# Mutations in a nanobody designed against the probable serine/threonine kinase gdt4

The target was the probable serine/threonine kinase gdt4 of *Paramuricea clavata*, possibly a single domain of it: MECYGIDGRSITLAEAAETSMFTSERQWVDVLLACAKAISQIHTKGYINCDLKGDNIVINKVNKGFYPIVIDFGKMQKACEAKIKKLSTVEQEKYNKYHKHIAPEVVQGTHPPTKASDIYAFGLVISLICFYHKIENLRLIAVTCINGTPERRHTIDQIIDQLQSL

The starting binder was a nanobody (VHH), numbered sequentially along its chain: EVQLVESGGGVVQPGGSLRLSCVASRIITSLTTMAWYRQTPGNQRDWLATILRNGRLFYADSVKGRFTVSRDNAKNTVYLQMNSLRPEDTALYYCRDVRNDYWGQGTLVTVSS

This is the structural model for those sequences.
Amino acid sequence: MECYGIDGRSITLAEAAETSMFTSERQWVDVLLACAKAISQIHTKGYINCDLKGDNIVINKVNKGFYPIVIDFGKMQKACEAKIKKLSTVEQEKYNKYHKHIAPEVVQGTHPPTKASDIYAFGLVISLICFYHKIENLRLIAVTCINGTPERRHTIDQIIDQLQSL
Amino acid sequence: EVQLVESGGGVVQPGGSLRLSCVASRIITSLTTMAWYRQTPGNQRDWLATILRNGRLFYADSVKGRFTVSRDNAKNTVYLQMNSLRPEDTALYYCRDVRNDYWGQGTLVTVSS
Repeated sequence: MECYGIDGRSITLAEAAETSMFTSERQWVDVLLACAKAISQIHTKGYINCDLKGDNIVINKVNKGFYPIVIDFGKMQKACEAKIKKLSTVEQEKYNKYHKHIAPEVVQGTHPPTKASDIYAFGLVISLICFYHKIENLRLIAVTCINGTPERRHTIDQIIDQLQSL
Repeated sequence: EVQLVESGGGVVQPGGSLRLSCVASRIITSLTTMAWYRQTPGNQRDWLATILRNGRLFYADSVKGRFTVSRDNAKNTVYLQMNSLRPEDTALYYCRDVRNDYWGQGTLVTVSS
């Protein structure tokens, strides 16, 4: 699989959002659907990514289209092995400021990382796109991902259904 | 308040070159993502090129190899060097501060014989 940007280097989803290469709802829905399907594959196998963010999603050029690849990154783990990590108040403030993709229940130490914390992180990816491109239908989907109560977040398969209905 | 002012537009023959400048009223170019767009009457603004905060460069296929973006932090200025100009490059050219969504007023480029 070949990864490179316009200048011979790969482009991340965060960079693509900022460059305005994709501006239409259809283009971003297609990118996000590819991402969601990749997340569904690891969730079905009982794994969680734990570090989903636009900087960790590489977009590859295929003909005239771009297709994101969610690459297994060094923080992927089995959901059944994930543990609560207790953070000091100072550490929690650092996460809330610099690592906003980490779900609040994980930062607060009330839950281990879960599939729902991956969904929260994916919601922040969708929110980044909405920040630059103002796509209301995607903003509505992001809201279903970022509920403060992890049990009320949509599953990845529900998000796939939402994206497919657009 | 931040103002972006484009300059350097004008009339040039096909095959010619122009360098556009975008000057910000305060220092924003070294710490922000800047982009160039163009617009023809009746159409949406077309993205041309972006220089990210970290200096990475991205170009639309229509201008890749002909246009170059650069930045001079000391002058708080972003440039668009346009070479091998064609009549279809005739447009109003804009610079943009992407994160803050500031736009300049544009500078007109006309490519005609």

All structures and effects on binding described here were predicted by computation rather than measured.

## L52N and R96T

The double mutant L52N/R96T was expected to be a weaker binder than the starting design, which remained the running best. Binder L52, in CDR2, had rested against the target's helical residues E15 and E18, while binder R96, in CDR3, had only grazed target S20. The mutant could not be placed reliably on the target. Losing leucine's nonpolar contact with the glutamate side chains may have mattered, but the effects of the two mutations could not be separated.

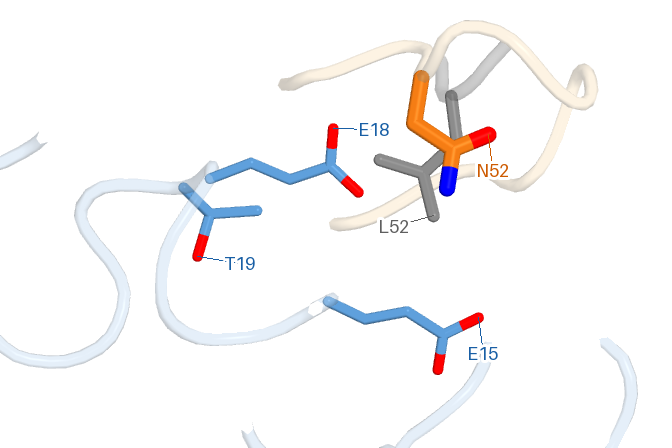
Binder mutation L52N near target E15, E18 and T19, with the old side chain in gray, the new one in orange and target residues in blue. In every panel, a dashed line is a polar contact in that particular model; the description keeps to bonds found in a majority of the models.

## Y59G

With Y59G, in CDR2, expected binding was about the same as for the running best. The tyrosine had lain against I6 in a target loop, and glycine, which has no side chain, scarcely reached it. Binder F58 meanwhile gained contact with target E15. The aromatic ring therefore seemed dispensable, although the mutation was not retained.

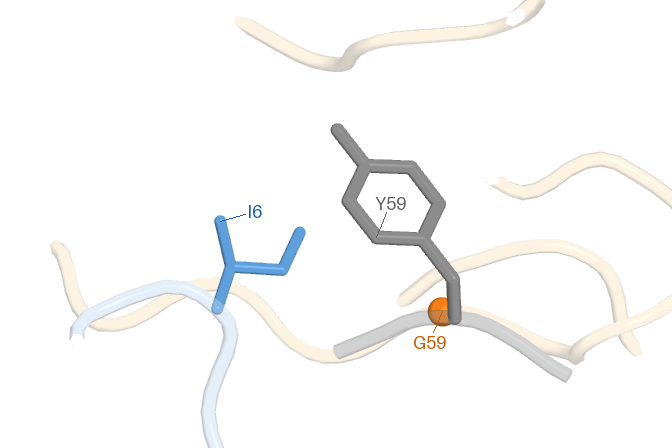
Binder mutation Y59G beside target I6.

## L31D

The CDR1 mutant L31D was expected to be neither a stronger nor a weaker binder, and was set aside. Neither leucine nor aspartate made lasting contact with the target, which probably explained why a new negative charge was tolerated. Elsewhere, binder R99 lost its hydrogen bond to target Y132 without evident cost.

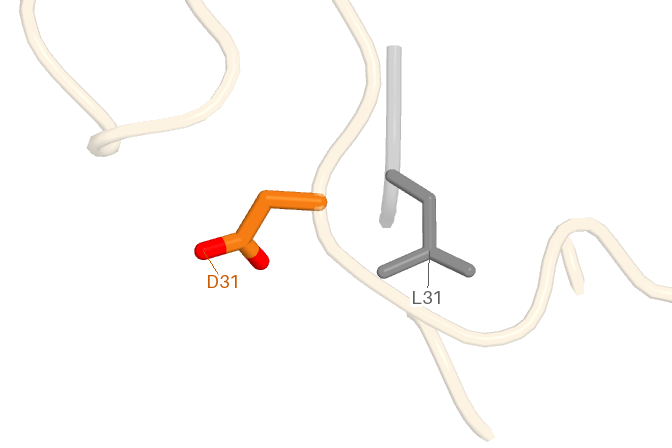
Binder mutation L31D, with no target residue near enough to be drawn.

## Y59N

Y59N left the expected strength of binding essentially unchanged, and the running best stood. Asparagine, although smaller and more polar than tyrosine, still lay against target I6. Binder K64 formed a salt bridge with target E2, while binder L52 lost contact with target E18. These changes may have offset each other, or each may have counted for little.

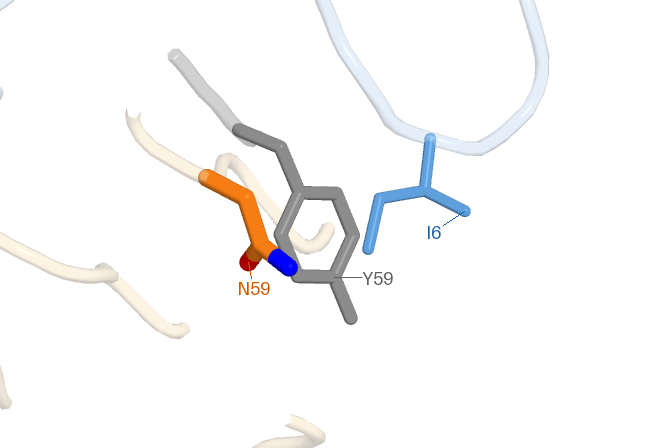
Binder mutation Y59N next to target I6.

## R56D

The R56D mutant was expected to be a far weaker binder than the running best and was discarded. Binder R56, in CDR2, had formed salt bridges with target D7 and E15, packed against E15, and donated hydrogen bonds to the backbone of target R9 and S10, despite lying near the positive charge of R9. No reliable binding arrangement emerged with aspartate. Its short, acidic side chain could not donate those bonds and would presumably be repelled by the same carboxylates that had attracted arginine.

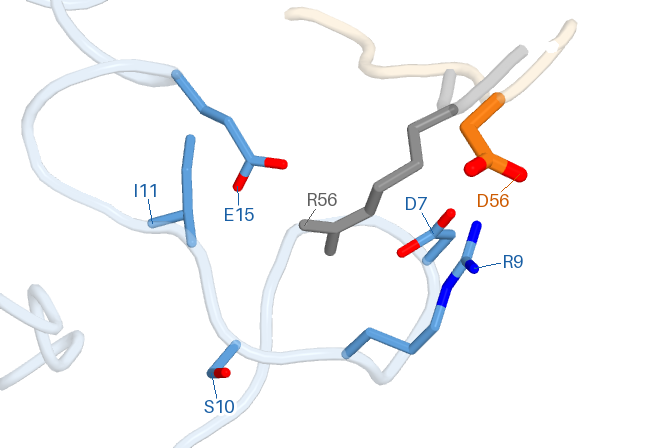
Binder mutation R56D, overlaid on the earlier design's pose, with target D7, R9, S10, I11 and E15.

## R56E

A much weaker binder was also expected from R56E, which was not kept. Glutamate reaches further than aspartate, but it likewise removed the positive charge that had paired with target D7 and E15, and the mutant's position on the target was uncertain. Extra length apparently did not make up for the reversed charge.

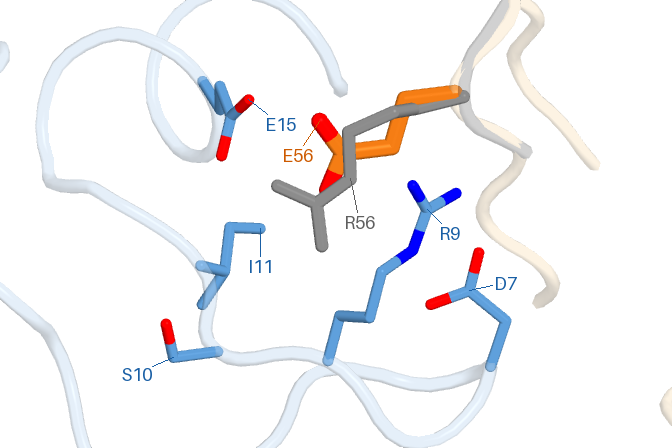
Binder mutation R56E, superimposed on the earlier design's pose, with target D7, R9, S10, I11 and E15.

## R56T

R56T, too, was expected to be a far weaker binder, leaving the running best unchanged. Threonine is short and neutral, and again no dependable model of the complex was obtained. Repulsion alone therefore seemed insufficient to explain the acidic mutants. The likelier common cause was the loss of arginine's salt bridges and its hydrogen bonds to the target backbone.

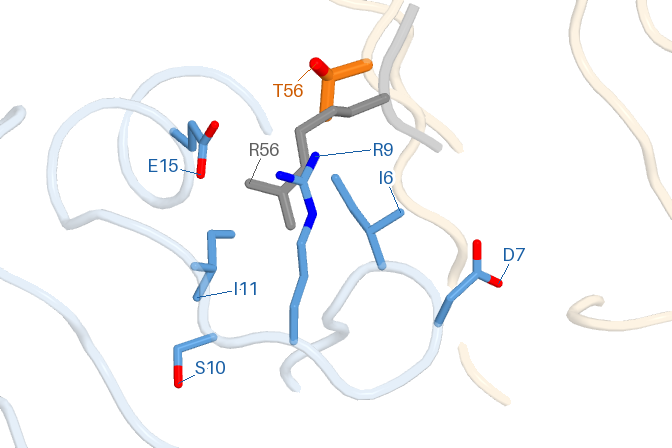
Binder mutation R56T among target I6, D7, R9, S10, I11 and E15.

## Y59M

The Y59M mutant was expected to bind about as strongly as the running best and did not replace it. Methionine took over tyrosine's contact with target I6. Since glycine, asparagine and methionine had all been tolerated, the target appeared to ask little of the side chain at binder position 59.

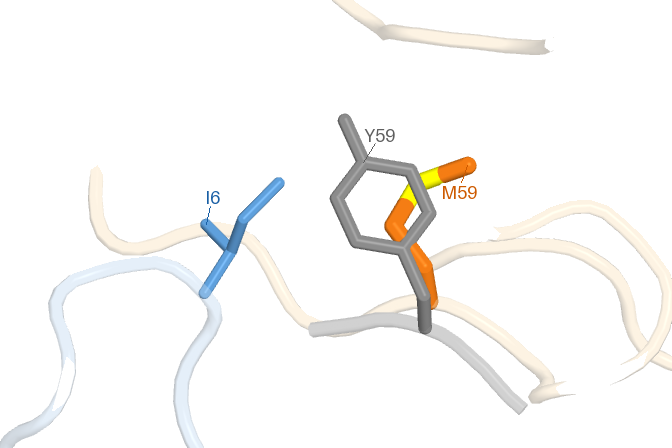
Binder mutation Y59M alongside target I6.

## F58I

F58I, in CDR2, produced what was expected to be a stronger binder, and it became the running best. Phenylalanine had packed against the target's loop residues I11, T19 and M21. Isoleucine kept I11 and T19 but gave up M21, and binder R99 lost its hydrogen bond to target Y132. These losses did not explain the improvement. Possibly a compact, branched side chain fitted this largely nonpolar patch more comfortably than a broad ring.

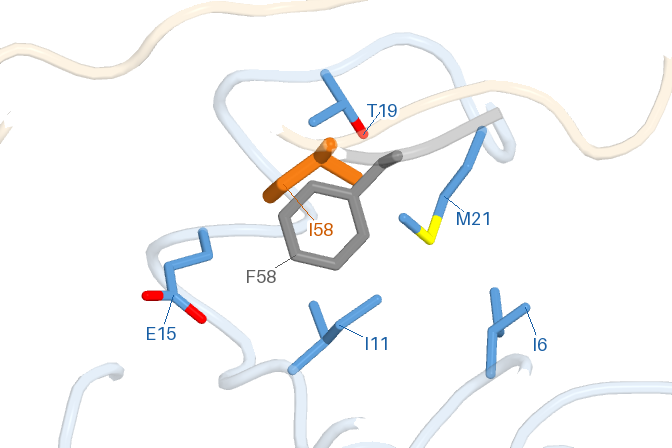
Binder mutation F58I with target I6, I11, E15, T19 and M21.

## T50I

Adding T50I to the running best gave a mutant expected to be a much weaker binder, and the mutation was dropped. Binder T50, in CDR2, had sat against target T19, whereas the isoleucine mutant had no well-defined placement. Both residues branch at the beta carbon, but isoleucine is larger and lacks a hydroxyl. The site may have had no room for the added bulk, or may have favored some polarity.

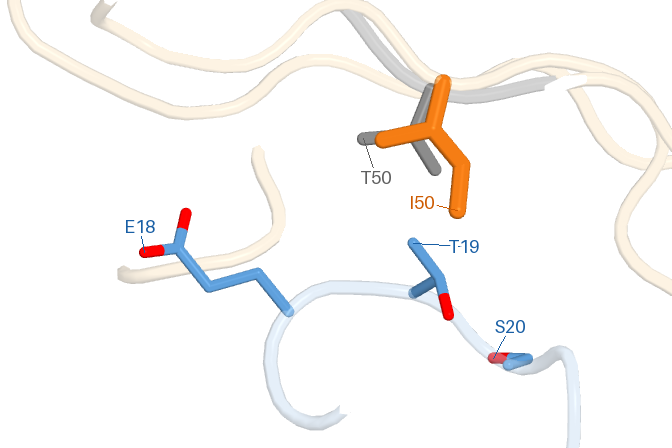
Binder mutation T50I, laid over the earlier design's pose, with target E18, T19 and S20.

## T29F and Y59G

Together, T29F and Y59G were expected to make a stronger binder, and both joined F58I in the running best. Binder position 29, in CDR1, had no persistent target contact as either threonine or phenylalanine. Binder Y59 had none in the F58I background, and the glycine replacing it only brushed target Y4 and I6.

The nanobody shifted on the target, so the benefit may have been indirect, as the contacts of the mutated residues offered little explanation. Y59G alone had been neutral, but that was in a design containing F58, and neither mutation could be given the credit.

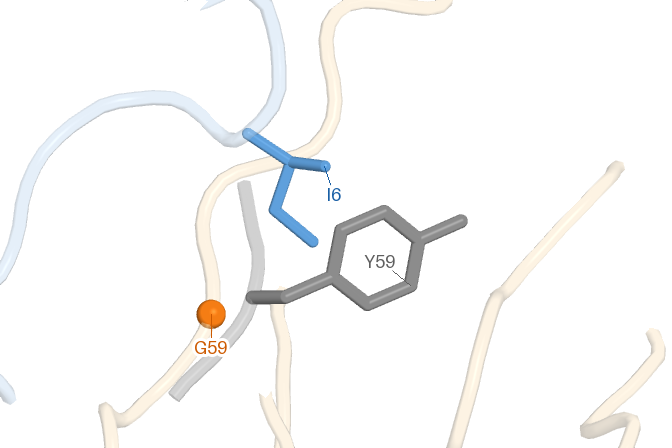
Binder mutation Y59G close to target I6.

## R56Y and L57I

The CDR2 double mutant R56Y/L57I was expected to be a far weaker binder than the running best, and neither mutation was kept. Tyrosine lay along target G5, I6, D7 and R9 and hydrogen-bonded to D7, but arginine's salt bridges and bonds to the target backbone were gone. Binder I57 preserved both leucine's packing against target I6 and its main-chain hydrogen bond with that residue.

Binder W47 and D61 also gained contact with target C3, and the backbone of binder G59 bonded to that of target Y4. These additions evidently did not compensate. The single mutants at position 56 pointed to the missing arginine as the likely cause, although a contribution from L57I could not be excluded.

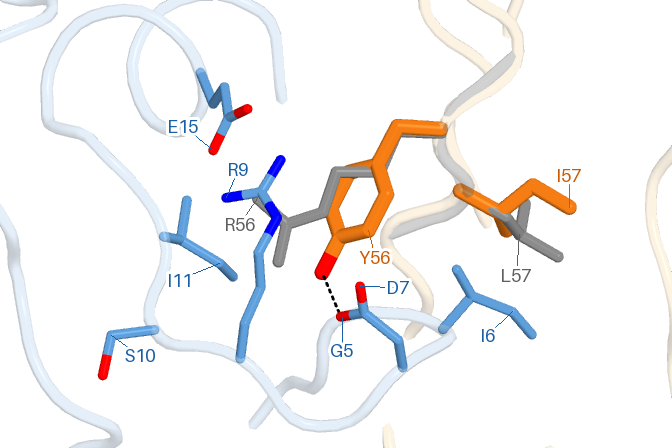
Binder mutations R56Y and L57I with target G5, I6, D7, R9, S10, I11 and E15.

## T50I in the T29F/F58I/Y59G background

In this background, T50I was again expected to be a far weaker binder and was rejected. Threonine still rested on target T19 in the running best, and isoleucine once more left the complex without a trustworthy model. The apparent preference for the smaller, more polar residue had thus survived the nanobody's shift.

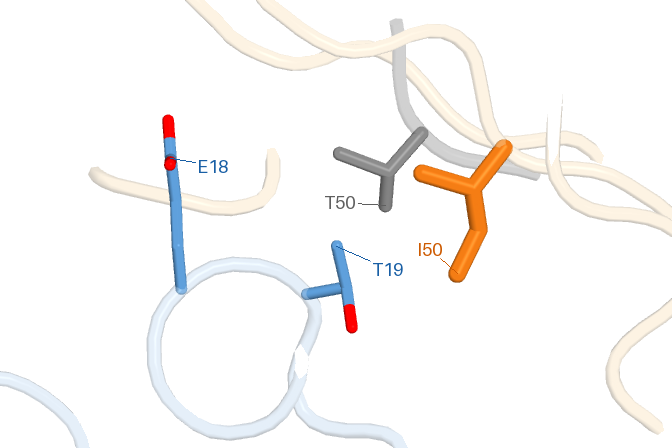
Binder mutation T50I near target E18 and T19.

## R56N

Expected binding fell sharply with R56N, so the running best was retained. Asparagine touched target R9 and hydrogen-bonded to target E15, but it could form no salt bridge, and the bonds to the backbone of target R9 and S10 disappeared. A neutral amide seemed a poor substitute for arginine's charged guanidinium group, which can donate hydrogen bonds in several directions.

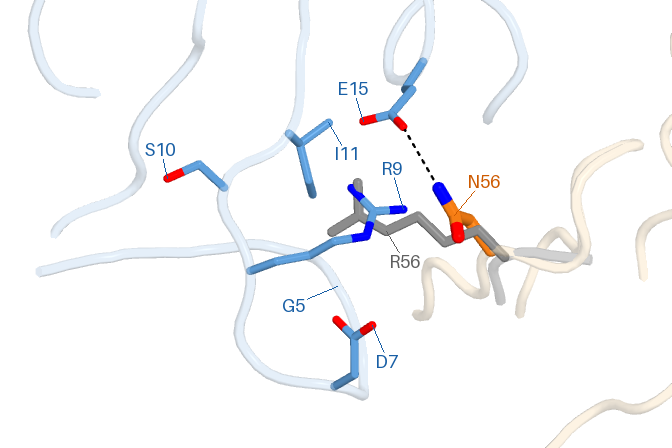
Binder mutation R56N amid target G5, D7, R9, S10, I11 and E15.

## R56S

R56S yielded a mutant expected to be a much weaker binder, and it was not carried forward. Serine hydrogen-bonded to target R9 but engaged neither D7 nor E15, although binder I58 gained contact with target E15. Like the other replacements, serine removed the proximity of like charges between binder R56 and target R9. Any such relief was apparently outweighed by the interactions lost.

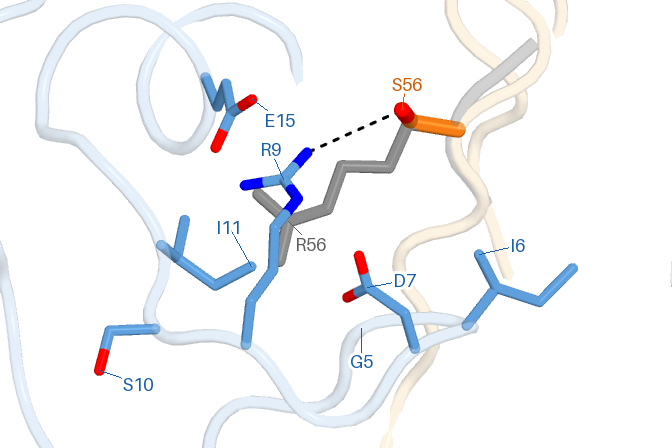
Binder mutation R56S with target G5, I6, D7, R9, S10, I11 and E15.

## I58W and V98N

The combination of I58W and V98N was expected to be a far weaker binder than the running best and was discarded. Binder I58 had packed against target I11 and T19, and binder V98, in CDR3, against target E18 and Y132. The mutant's placement was too uncertain to assign new contacts. Tryptophan may have crowded the first site, and asparagine may have weakened nonpolar packing at the second, but neither was tested alone.

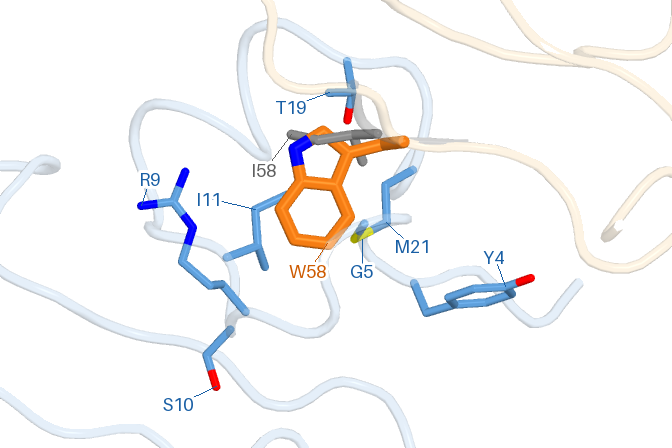
Binder mutation I58W with target Y4, G5, R9, S10, I11, T19 and M21.

## I58M

With I58M, the nanobody was expected to be a much weaker binder, and isoleucine stayed in the running best. Methionine maintained the contacts with target I11 and T19 and also reached target E15, so lost contacts did not account for the result. Shape may have mattered more, since methionine is unbranched and flexible and would have more freedom to lose on binding. The earlier advantage of isoleucine over phenylalanine was also consistent with a preference for a compact side chain.

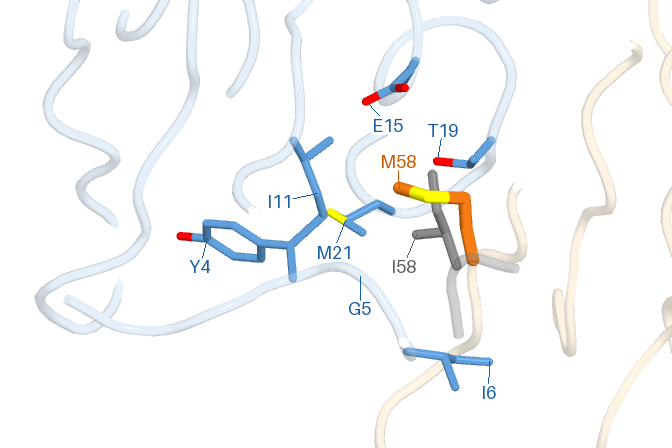
Binder mutation I58M with target Y4, G5, I6, I11, E15, T19 and M21.

## T33A

The CDR1 mutant T33A was expected to be a stronger binder and became the running best. Threonine had packed against target E18 and hydrogen-bonded to it, whereas alanine made only slight contact. The gain was not obvious from these changes. One possibility was that the hydrogen bond had not repaid the cost of stripping water from the glutamate, and another was that the smaller residue let its neighbors settle more closely.

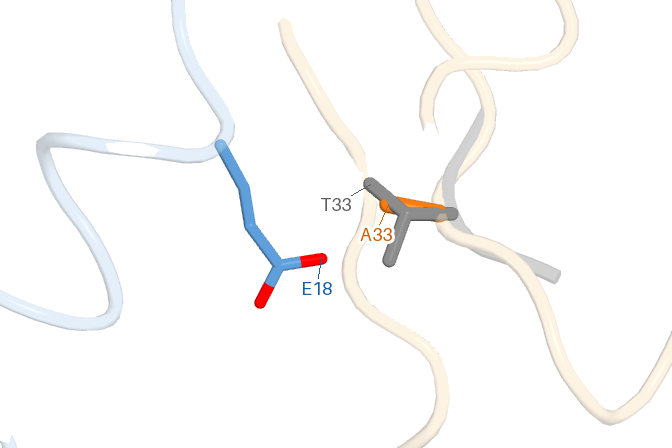
Binder mutation T33A beside target E18.

## The resulting design and the target's preferences

The best design overall carried T29F, T33A, F58I and Y59G. It was expected to be a far stronger binder than the starting nanobody, and its interface was modelled with confidence.

Its sequence was: EVQLVESGGGVVQPGGSLRLSCVASRIIFSLTAMAWYRQTPGNQRDWLATILRNGRLIGADSVKGRFTVSRDNAKNTVYLQMNSLRPEDTALYYCRDVRNDYWGQGTLVTVSS

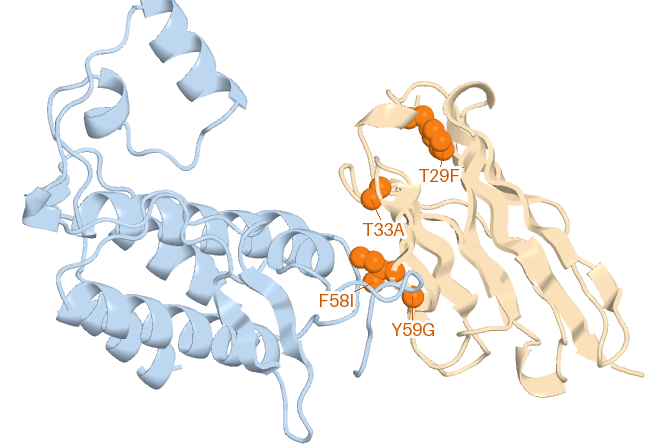
The whole final complex, with the target in pale blue, the binder in pale orange and the side chains that differ from the start as orange spheres.

The predictions favored an interface centered on CDR2, with arginine at binder position 56 bridging target D7 and E15 and bonding to the backbone of R9 and S10. Every acidic, neutral polar or aromatic replacement tried there fared far worse, the aromatic one as part of a double mutant. At binder position 58, against target I11, E15 and T19, compact isoleucine was favored over phenylalanine and strongly over methionine. At binder position 50, against target T19, threonine was strongly preferred to the bulkier isoleucine.

Around this core, binder L52 packed against target E15 and E18, binder L57 paired its backbone with target I6, and binder V98 met target E18 and Y132. The predictions gave reason to keep L52 and V98 nonpolar and to avoid tryptophan at binder position 58, though only through double mutants. In the framework, binder Y37 hydrogen-bonded to target S20, and binder W47 covered target M1, C3, T19, S20 and M21. Binder R99 rested on target F131, and binder D61 lay near the like charge of target E2. None of these four binder residues was varied.

Alanine was favored over threonine at binder position 33, facing target E18. Binder positions 31 and 59 tolerated the changes tried, and F29 and G59 were favored as a pair. Overall, the predictions favored preserving the arginine and fitting modestly sized side chains around target E18 and T19, rather than adding contacts for their own sake.